The target was TFB5, a subunit of general transcription and DNA repair factor IIH, from Sordariomycetes: MPRAIRGVLIECDPSIKSIIVNIDSKNHDYIIEDLDEERVVVKENMVALLKQKLEDRLKENLPPAQNQAPSEDEKDKNPTASQTQASPSPSP

The starting design was an 85-residue minibinder: DDDRIRFVFAFDLINAPDADPSEVINSLTSQVSILRRLKRRSKRAARALLRVFRRYMRRLKRAHPEIAGEIEELLEQMEEILESD

Co-folded model of the target and the binder:
Amino acid sequence: MPRAIRGVLIECDPSIKSIIVNIDSKNHDYIIEDLDEERVVVKENMVALLKQKLEDRLKENLPPAQNQAPSEDEKDKNPTASQTQASPSPSP
Amino acid sequence: DDDRIRFVFAFDLINAPDADPSEVINSLTSQVSILRRLKRRSKRAARALLRVFRRYMRRLKRAHPEIAGEIEELLEQMEEILESD
């Protein structure tokens, strides 16, 4: 344990705050104290890593599209379907 | 590169029970100032931060009986900050 833990109070939007809390939930390595919806105290020595993970979450919250195996069944995806719809009760 | 996060205050939380008594008092005095400044931004946040400071101060008070009175006076100052408007 260090002789002192240096804490940094961060202010941010509630959406950003929620992501920070989620990042911390795995190992509780970042947050010293959750103050309110817009404020949190984090360990100073973890700030750089926290910022990196936060940026990753903000840009990579969706799976990379290029990483999915593309479906090759896109054969002539022309939506020119002739829509012949007879009346539900036609007389013969 | 990130203007959606603001770093507002930094402070030391003394973790060593054998820290120098003058260093302890100086650190706690700084924490009173930070708490007063935070209250002007959010009283709820200041109340939450006081819980952190109180936890560390009580451990330091037990480790440093020779300055326990001074630590208790600083804690009382923090409590008064949260009681005032």

The site centered on a target strand running from A4 to E11, which paired with the binder's strand through backbone hydrogen bonds. The binder's second helix rested on target L35, with salt bridges scattered around the interface. All structures and binding effects described here were computed, not measured.

The first candidate, A to I at position 10, was predicted to bind worse than the start. On the binder's strand, alanine had only grazed target R6, G7 and V8. Isoleucine packed against target R6 and V8, but binder S42 lost its hydrogen bond to target D36, so the bulk may have shifted the fit.

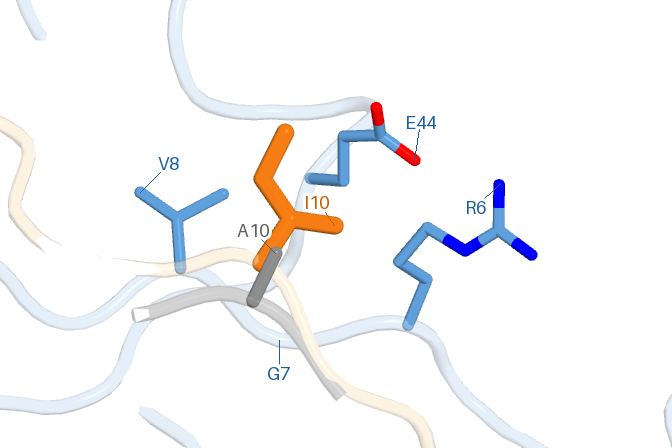
A to I at position 10, with the old side chain gray, the new one orange, and target R6, G7, V8 and E44 blue. Dashes in these pictures mark polar contacts in a single prediction; the text counts only contacts that most of the models share.

With I to L at position 14, the design was expected to be a stronger binder and became the running best. Both side chains merely brushed target R3 and A4 from the strand, and some packing disappeared elsewhere, so the contacts did not explain the gain.

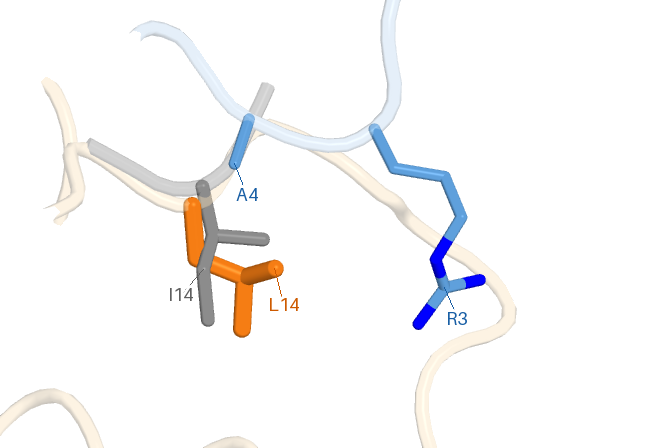
I to L at position 14, beside target R3 and A4.

Pairing L to M at position 13 with L to Y at position 49 gave a candidate predicted to bind far worse. Binder L13 had paired with target I5 and packed against target I32, while L49, on the binder's second helix, lay lightly against target L35 and V41. The candidate could not be placed reliably, leaving its contacts unknown.

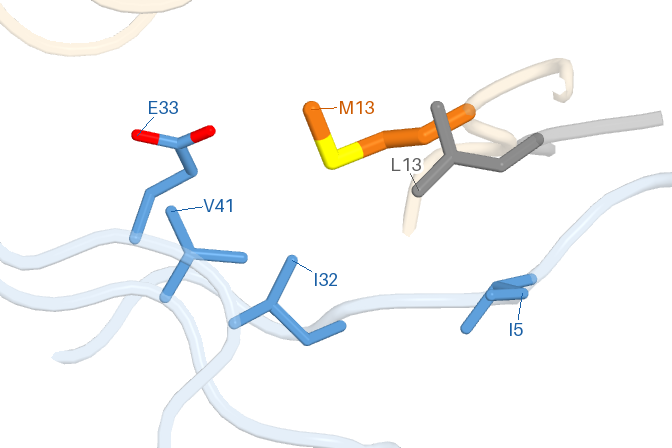
L to M at position 13, with target I5, I32, E33 and V41.

A to R at position 10 and N to F at position 15 were together expected to make a weaker binder. Arginine formed a salt bridge with target E44, and phenylalanine, in the loop after the strand, traded packing on target M1 for R3, A4 and I5. Losses elsewhere, including binder E23's salt bridge to target R3, may have outweighed these additions.

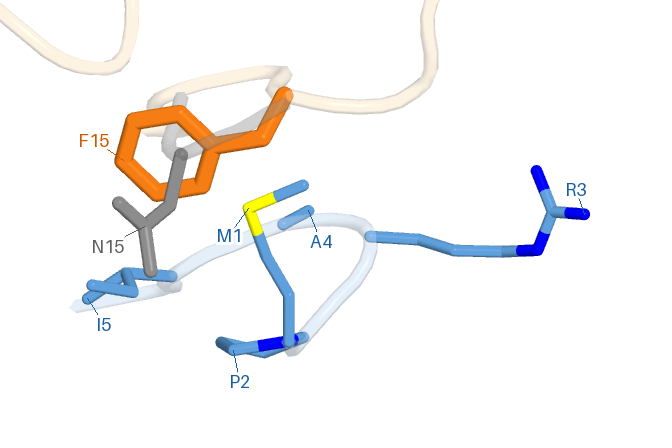
N to F at position 15, alongside target M1 through I5.

Predicted binding stayed about the same with F to E at position 7 and D to Y at position 12, and neither was kept. Glutamate exchanged the ring's packing on target I10, V47 and K51 for a salt bridge to that lysine. Farther along the strand, tyrosine gave up a salt bridge to target R6 and leaned on target A4. Gains and losses may have canceled.

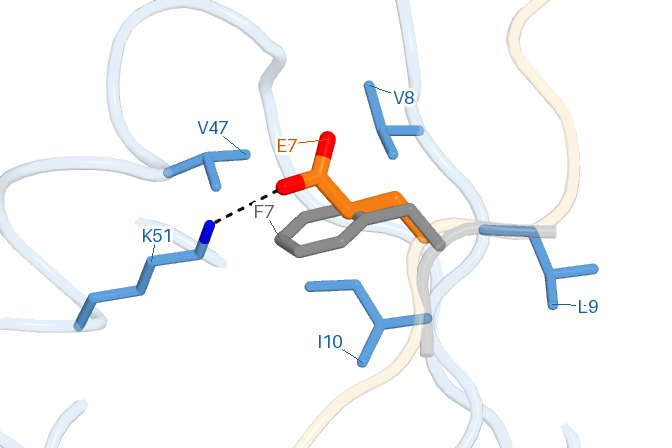
F to E at position 7, among target V8, I10, V47 and K51.

A candidate carrying A to K at position 16 and R to L at position 41 was predicted to bind far worse, and no dependable arrangement emerged. Binder A16 had held target R3 from a loop, and R41, on the binder's first helix, had bridged to target E11. Placing lysine near arginine while deleting a charge pair plausibly hurt.

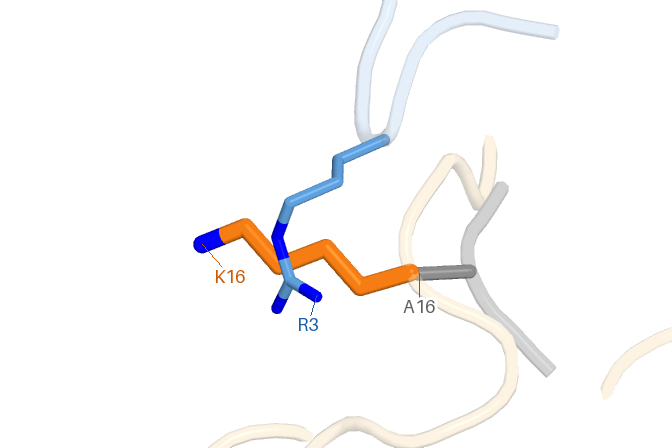
A to K at position 16 near target R3, overlaid on the earlier design's pose.

On its own, L to V at position 49 was expected to yield a far weaker binder. Leucine's contact with target L35 and V41 had been light, yet the complex became uncertain without it. Valine is shorter and less suited to helices, so it may have unsettled the binder's own structure.

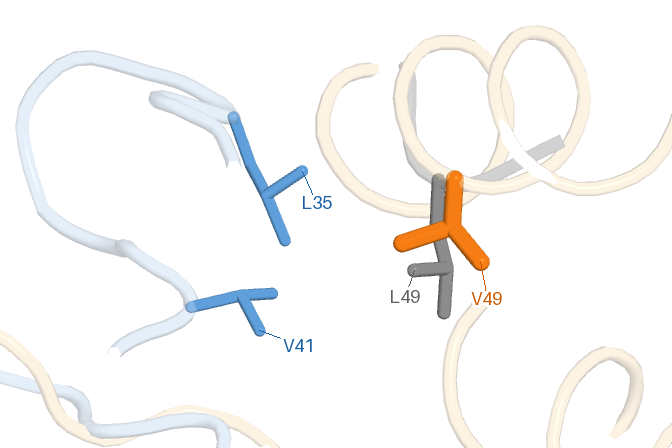
L to V at position 49 near target L35 and V41, overlaid on the earlier design's pose.

Combining E to F at position 23 with L to R at position 49 produced a design predicted to bind far worse, with no trustworthy placement. It removed the first helix's acidic partner for target R3 and put a charge near the target's hydrophobic L35 and V41. Either could have been costly.

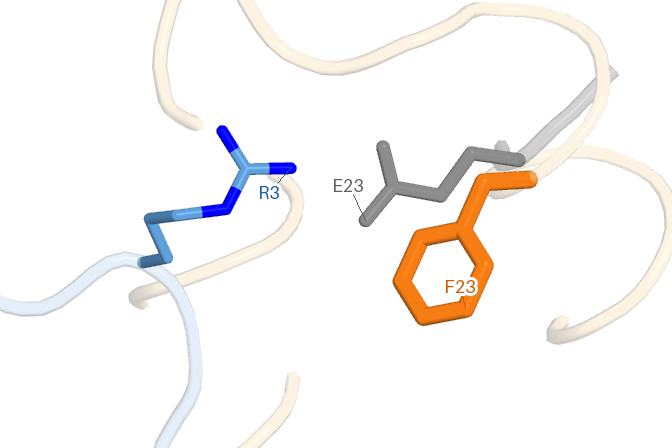
E to F at position 23 near target R3, overlaid on the earlier design's pose.

Next came D to N at position 2 with F to E at position 7, a candidate predicted to bind better, which became the running best. Binder position 2, in the opening loop, made no lasting target contact either way. Glutamate again bridged to target K51, while binder I5 left target L54 for C12 and K51. Neither substitution was tested alone, so the credit belonged to the pair.

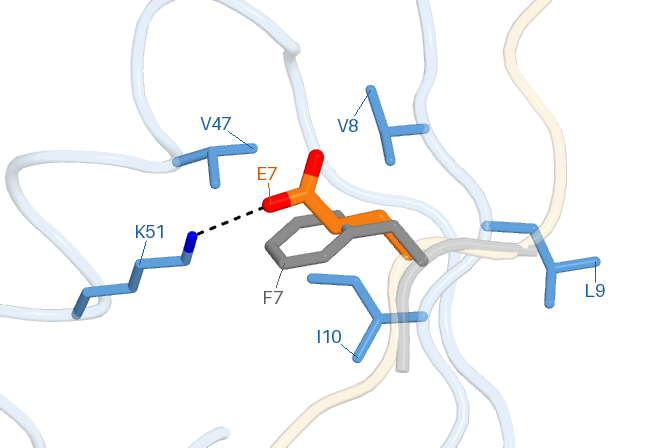
F to E at position 7, with target V8, L9, I10, V47 and K51.

The candidate with E to Y at position 7 and F to Y at position 11 was expected to be a far weaker binder. The salt bridge to target K51 vanished, as did binder N15's backbone bond to target R3. Binder Y11 preserved the contacts with target G7 and V41, though its hydroxyl may have suited that nonpolar spot poorly.

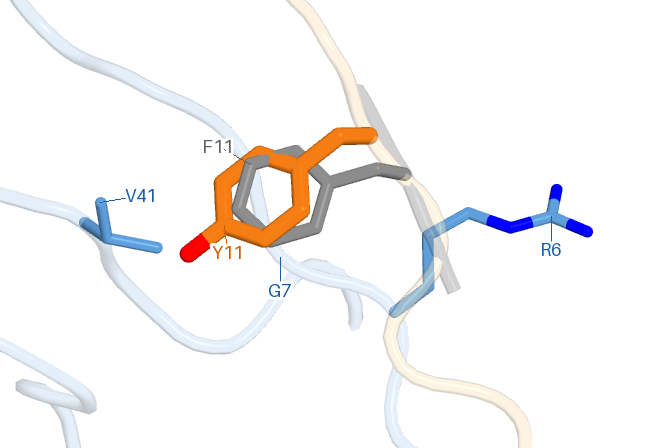
F to Y at position 11, beside target R6, G7 and V41.

I to F at position 5 left predicted binding about level and was not adopted. From the opening loop, the ring reached additional target residues, I20, V47, L50 and L54, and binder R4 gained a salt bridge to target E55. The wider contact brought no evident benefit.

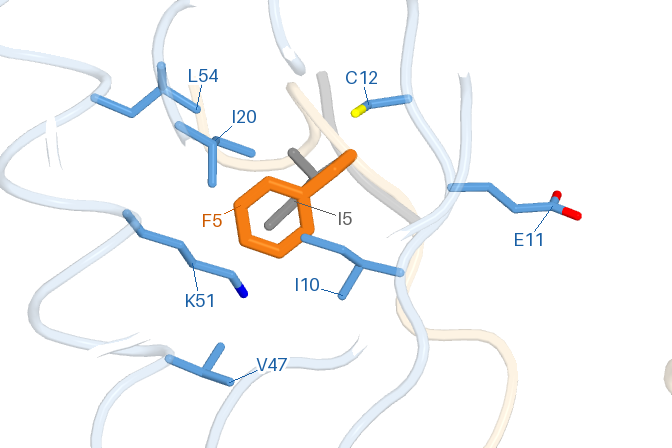
I to F at position 5, among target I10, C12, I20, V47, K51 and L54.

With F to Y at position 11 and D to Y at position 12, the design was predicted to bind far worse. Binder Y11 still met target V41, but packing replaced position 12's salt bridge to target R6. Binder L13 also lost its packing on target I32, and binder A16 its backbone bond to target R3, suggesting a loosened strand pairing.

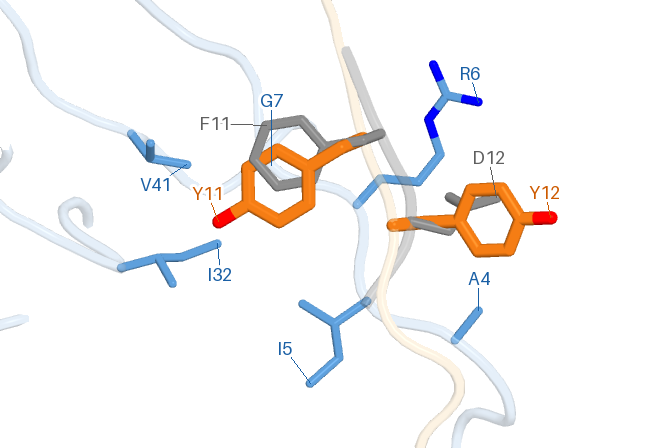
F to Y at position 11 and D to Y at position 12, with target R6, G7, I32 and V41.

A far weaker binder was expected from F to H at position 11 plus R to K at position 44. Binder F11 had rested on target V41, and binder R44 had bridged from the second helix to target E37. The new geometry was too uncertain to read, but every candidate with a more polar ring at position 11 had fared badly, always alongside another substitution.

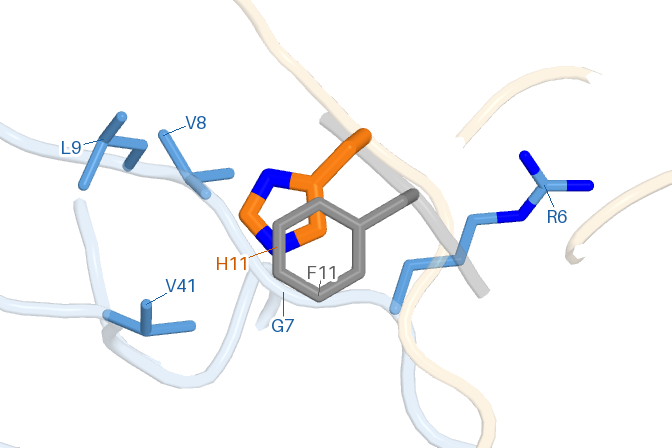
F to H at position 11, near target G7, L9 and V41.

R to K at position 4, joined by A to L at position 48, was predicted to bind worse. Lysine kept the loop's contact with target I16, and leucine extended the helix's reach from target L35 to D36. Binder S42 lost its packing on target R39, perhaps through crowding.

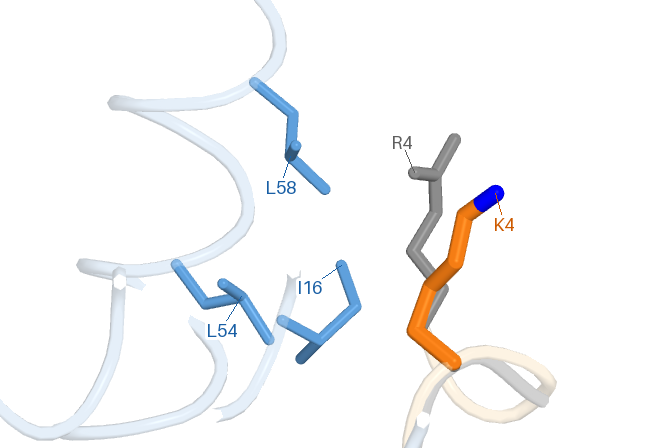
R to K at position 4, with target I16, L54 and L58.

The design bearing V to L at position 8 and A to S at position 10 was expected to be a stronger binder, and both substitutions entered the running best. Leucine retained valine's backbone bond to target L9 and its packing on L9 and E11, while serine added a faint touch on target E44. A snugger fit or a better polar match was possible, but the contacts hardly changed.

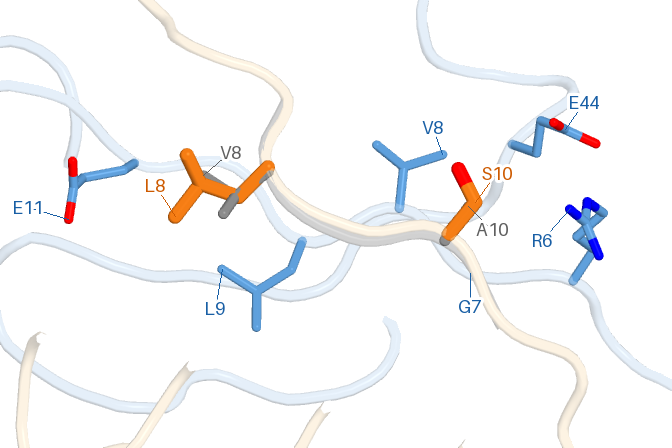
V to L at position 8 and A to S at position 10, with target V8, L9, E11 and E44.

F to D at position 9 with V to Y at position 52 was predicted to bind worse. Aspartate kept the backbone bond to target L9 but lost the packing against it, and binder R41 lost its salt bridge to target E11. On the second helix, tyrosine reached target L35 as well as E33, apparently too little to compensate.

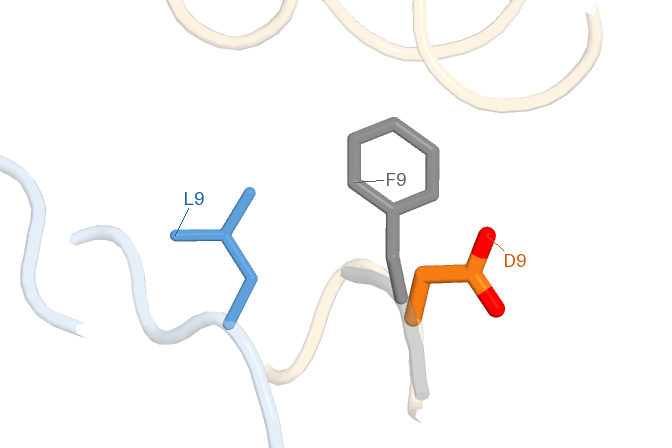
F to D at position 9, beside target L9.

Together, E to P at position 7 and A to S at position 45 were expected to make a weaker binder. Proline, a poor fit for most strands, lost the salt bridge to target K51 and only skimmed target V8. Serine swapped the helix's packing on target L35 and D36 at that position for a hydrogen bond to D36.

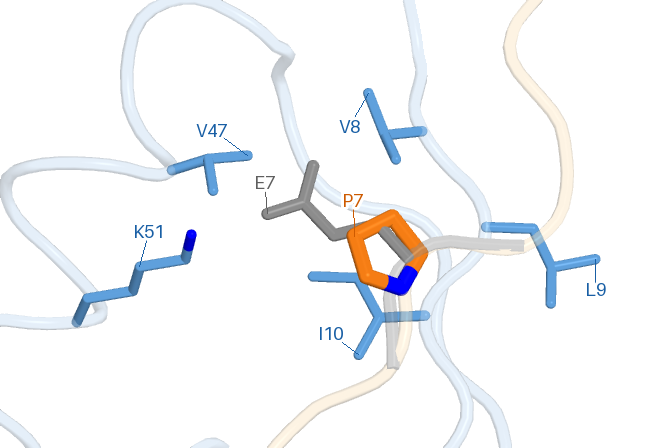
E to P at position 7, with target V8, L9, I10 and K51.

After R to K at position 6 and Y to E at position 56, the design was predicted to bind worse. Lysine held the backbone bond to target E11 but not the salt bridge, perhaps for lack of reach. Glutamate lost the second helix's faint contact with target I5, and binder E23's bridge to target R3 disappeared.

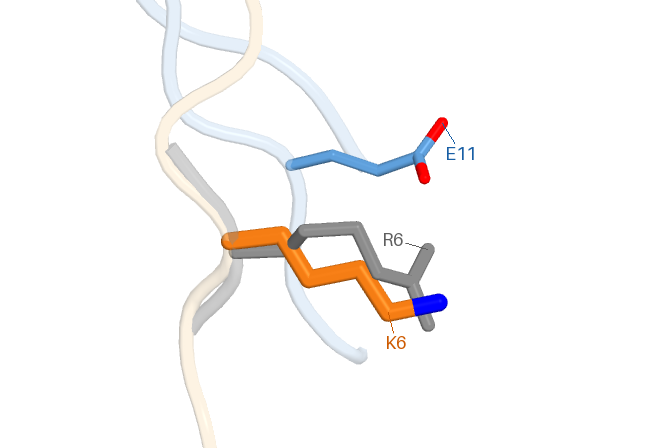
R to K at position 6, beside target E11.

A candidate with I to V at position 5 and E to K at position 7 was predicted to bind about as well as the running best, which stayed in place. Valine packed on target I10 but no longer C12 or K51, and lysine kept target V8 without the bridge to K51. That salt bridge therefore seemed dispensable, at least in this pairing.

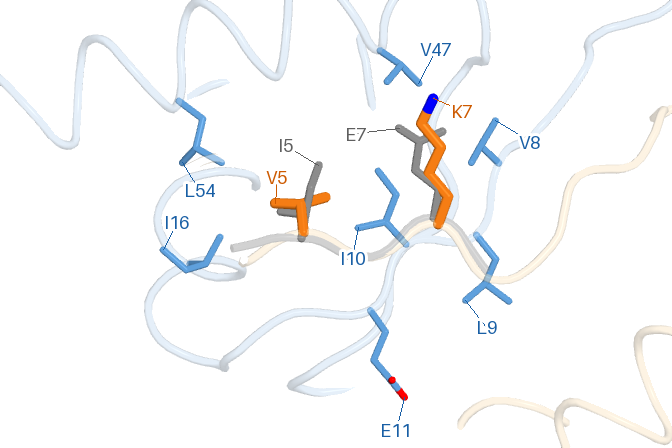
I to V at position 5 and E to K at position 7, with target V8, I10, I16, V47 and L54.

The overall best design, predicted to bind far better than the start, was: DNDRIRELFSFDLLNAPDADPSEVINSLTSQVSILRRLKRRSKRAARALLRVFRRYMRRLKRAHPEIAGEIEELLEQMEEILESD

It carried D to N at position 2, F to E at position 7, V to L at position 8, A to S at position 10 and I to L at position 14.

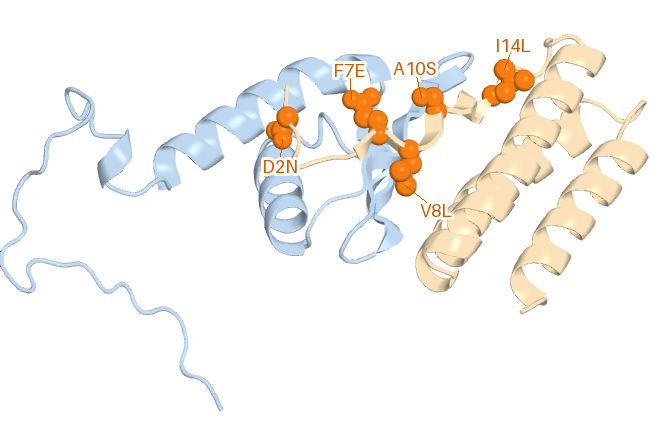
The final complex, with the target pale blue, the binder pale orange, and side chains that differ from the start as orange spheres.

For this target, the predictions favored backbone pairing along binder positions 6 to 16, supported by hydrophobic side chains: L8 and F9 on target L9, F11 on target V41, and L13 on target I32. They preferred a small residue at position 10 and leucine at 14, while positions 5 and 7 tolerated some variety. Over target L35, they favored compact binder A45 and A48 and, most clearly, L49.

Around that core, the favored design kept binder R6 and R41 opposite target E11, D12 opposite target R6, E23 opposite target R3, and R44 opposite target E37. The predictions argued against replacing binder L49 or adding bulk at position 10. On the weaker evidence of paired substitutions, they also discouraged polar rings at 11, aspartate at 9, proline at 7 and giving up the charge pairs at 6, 23 and 41.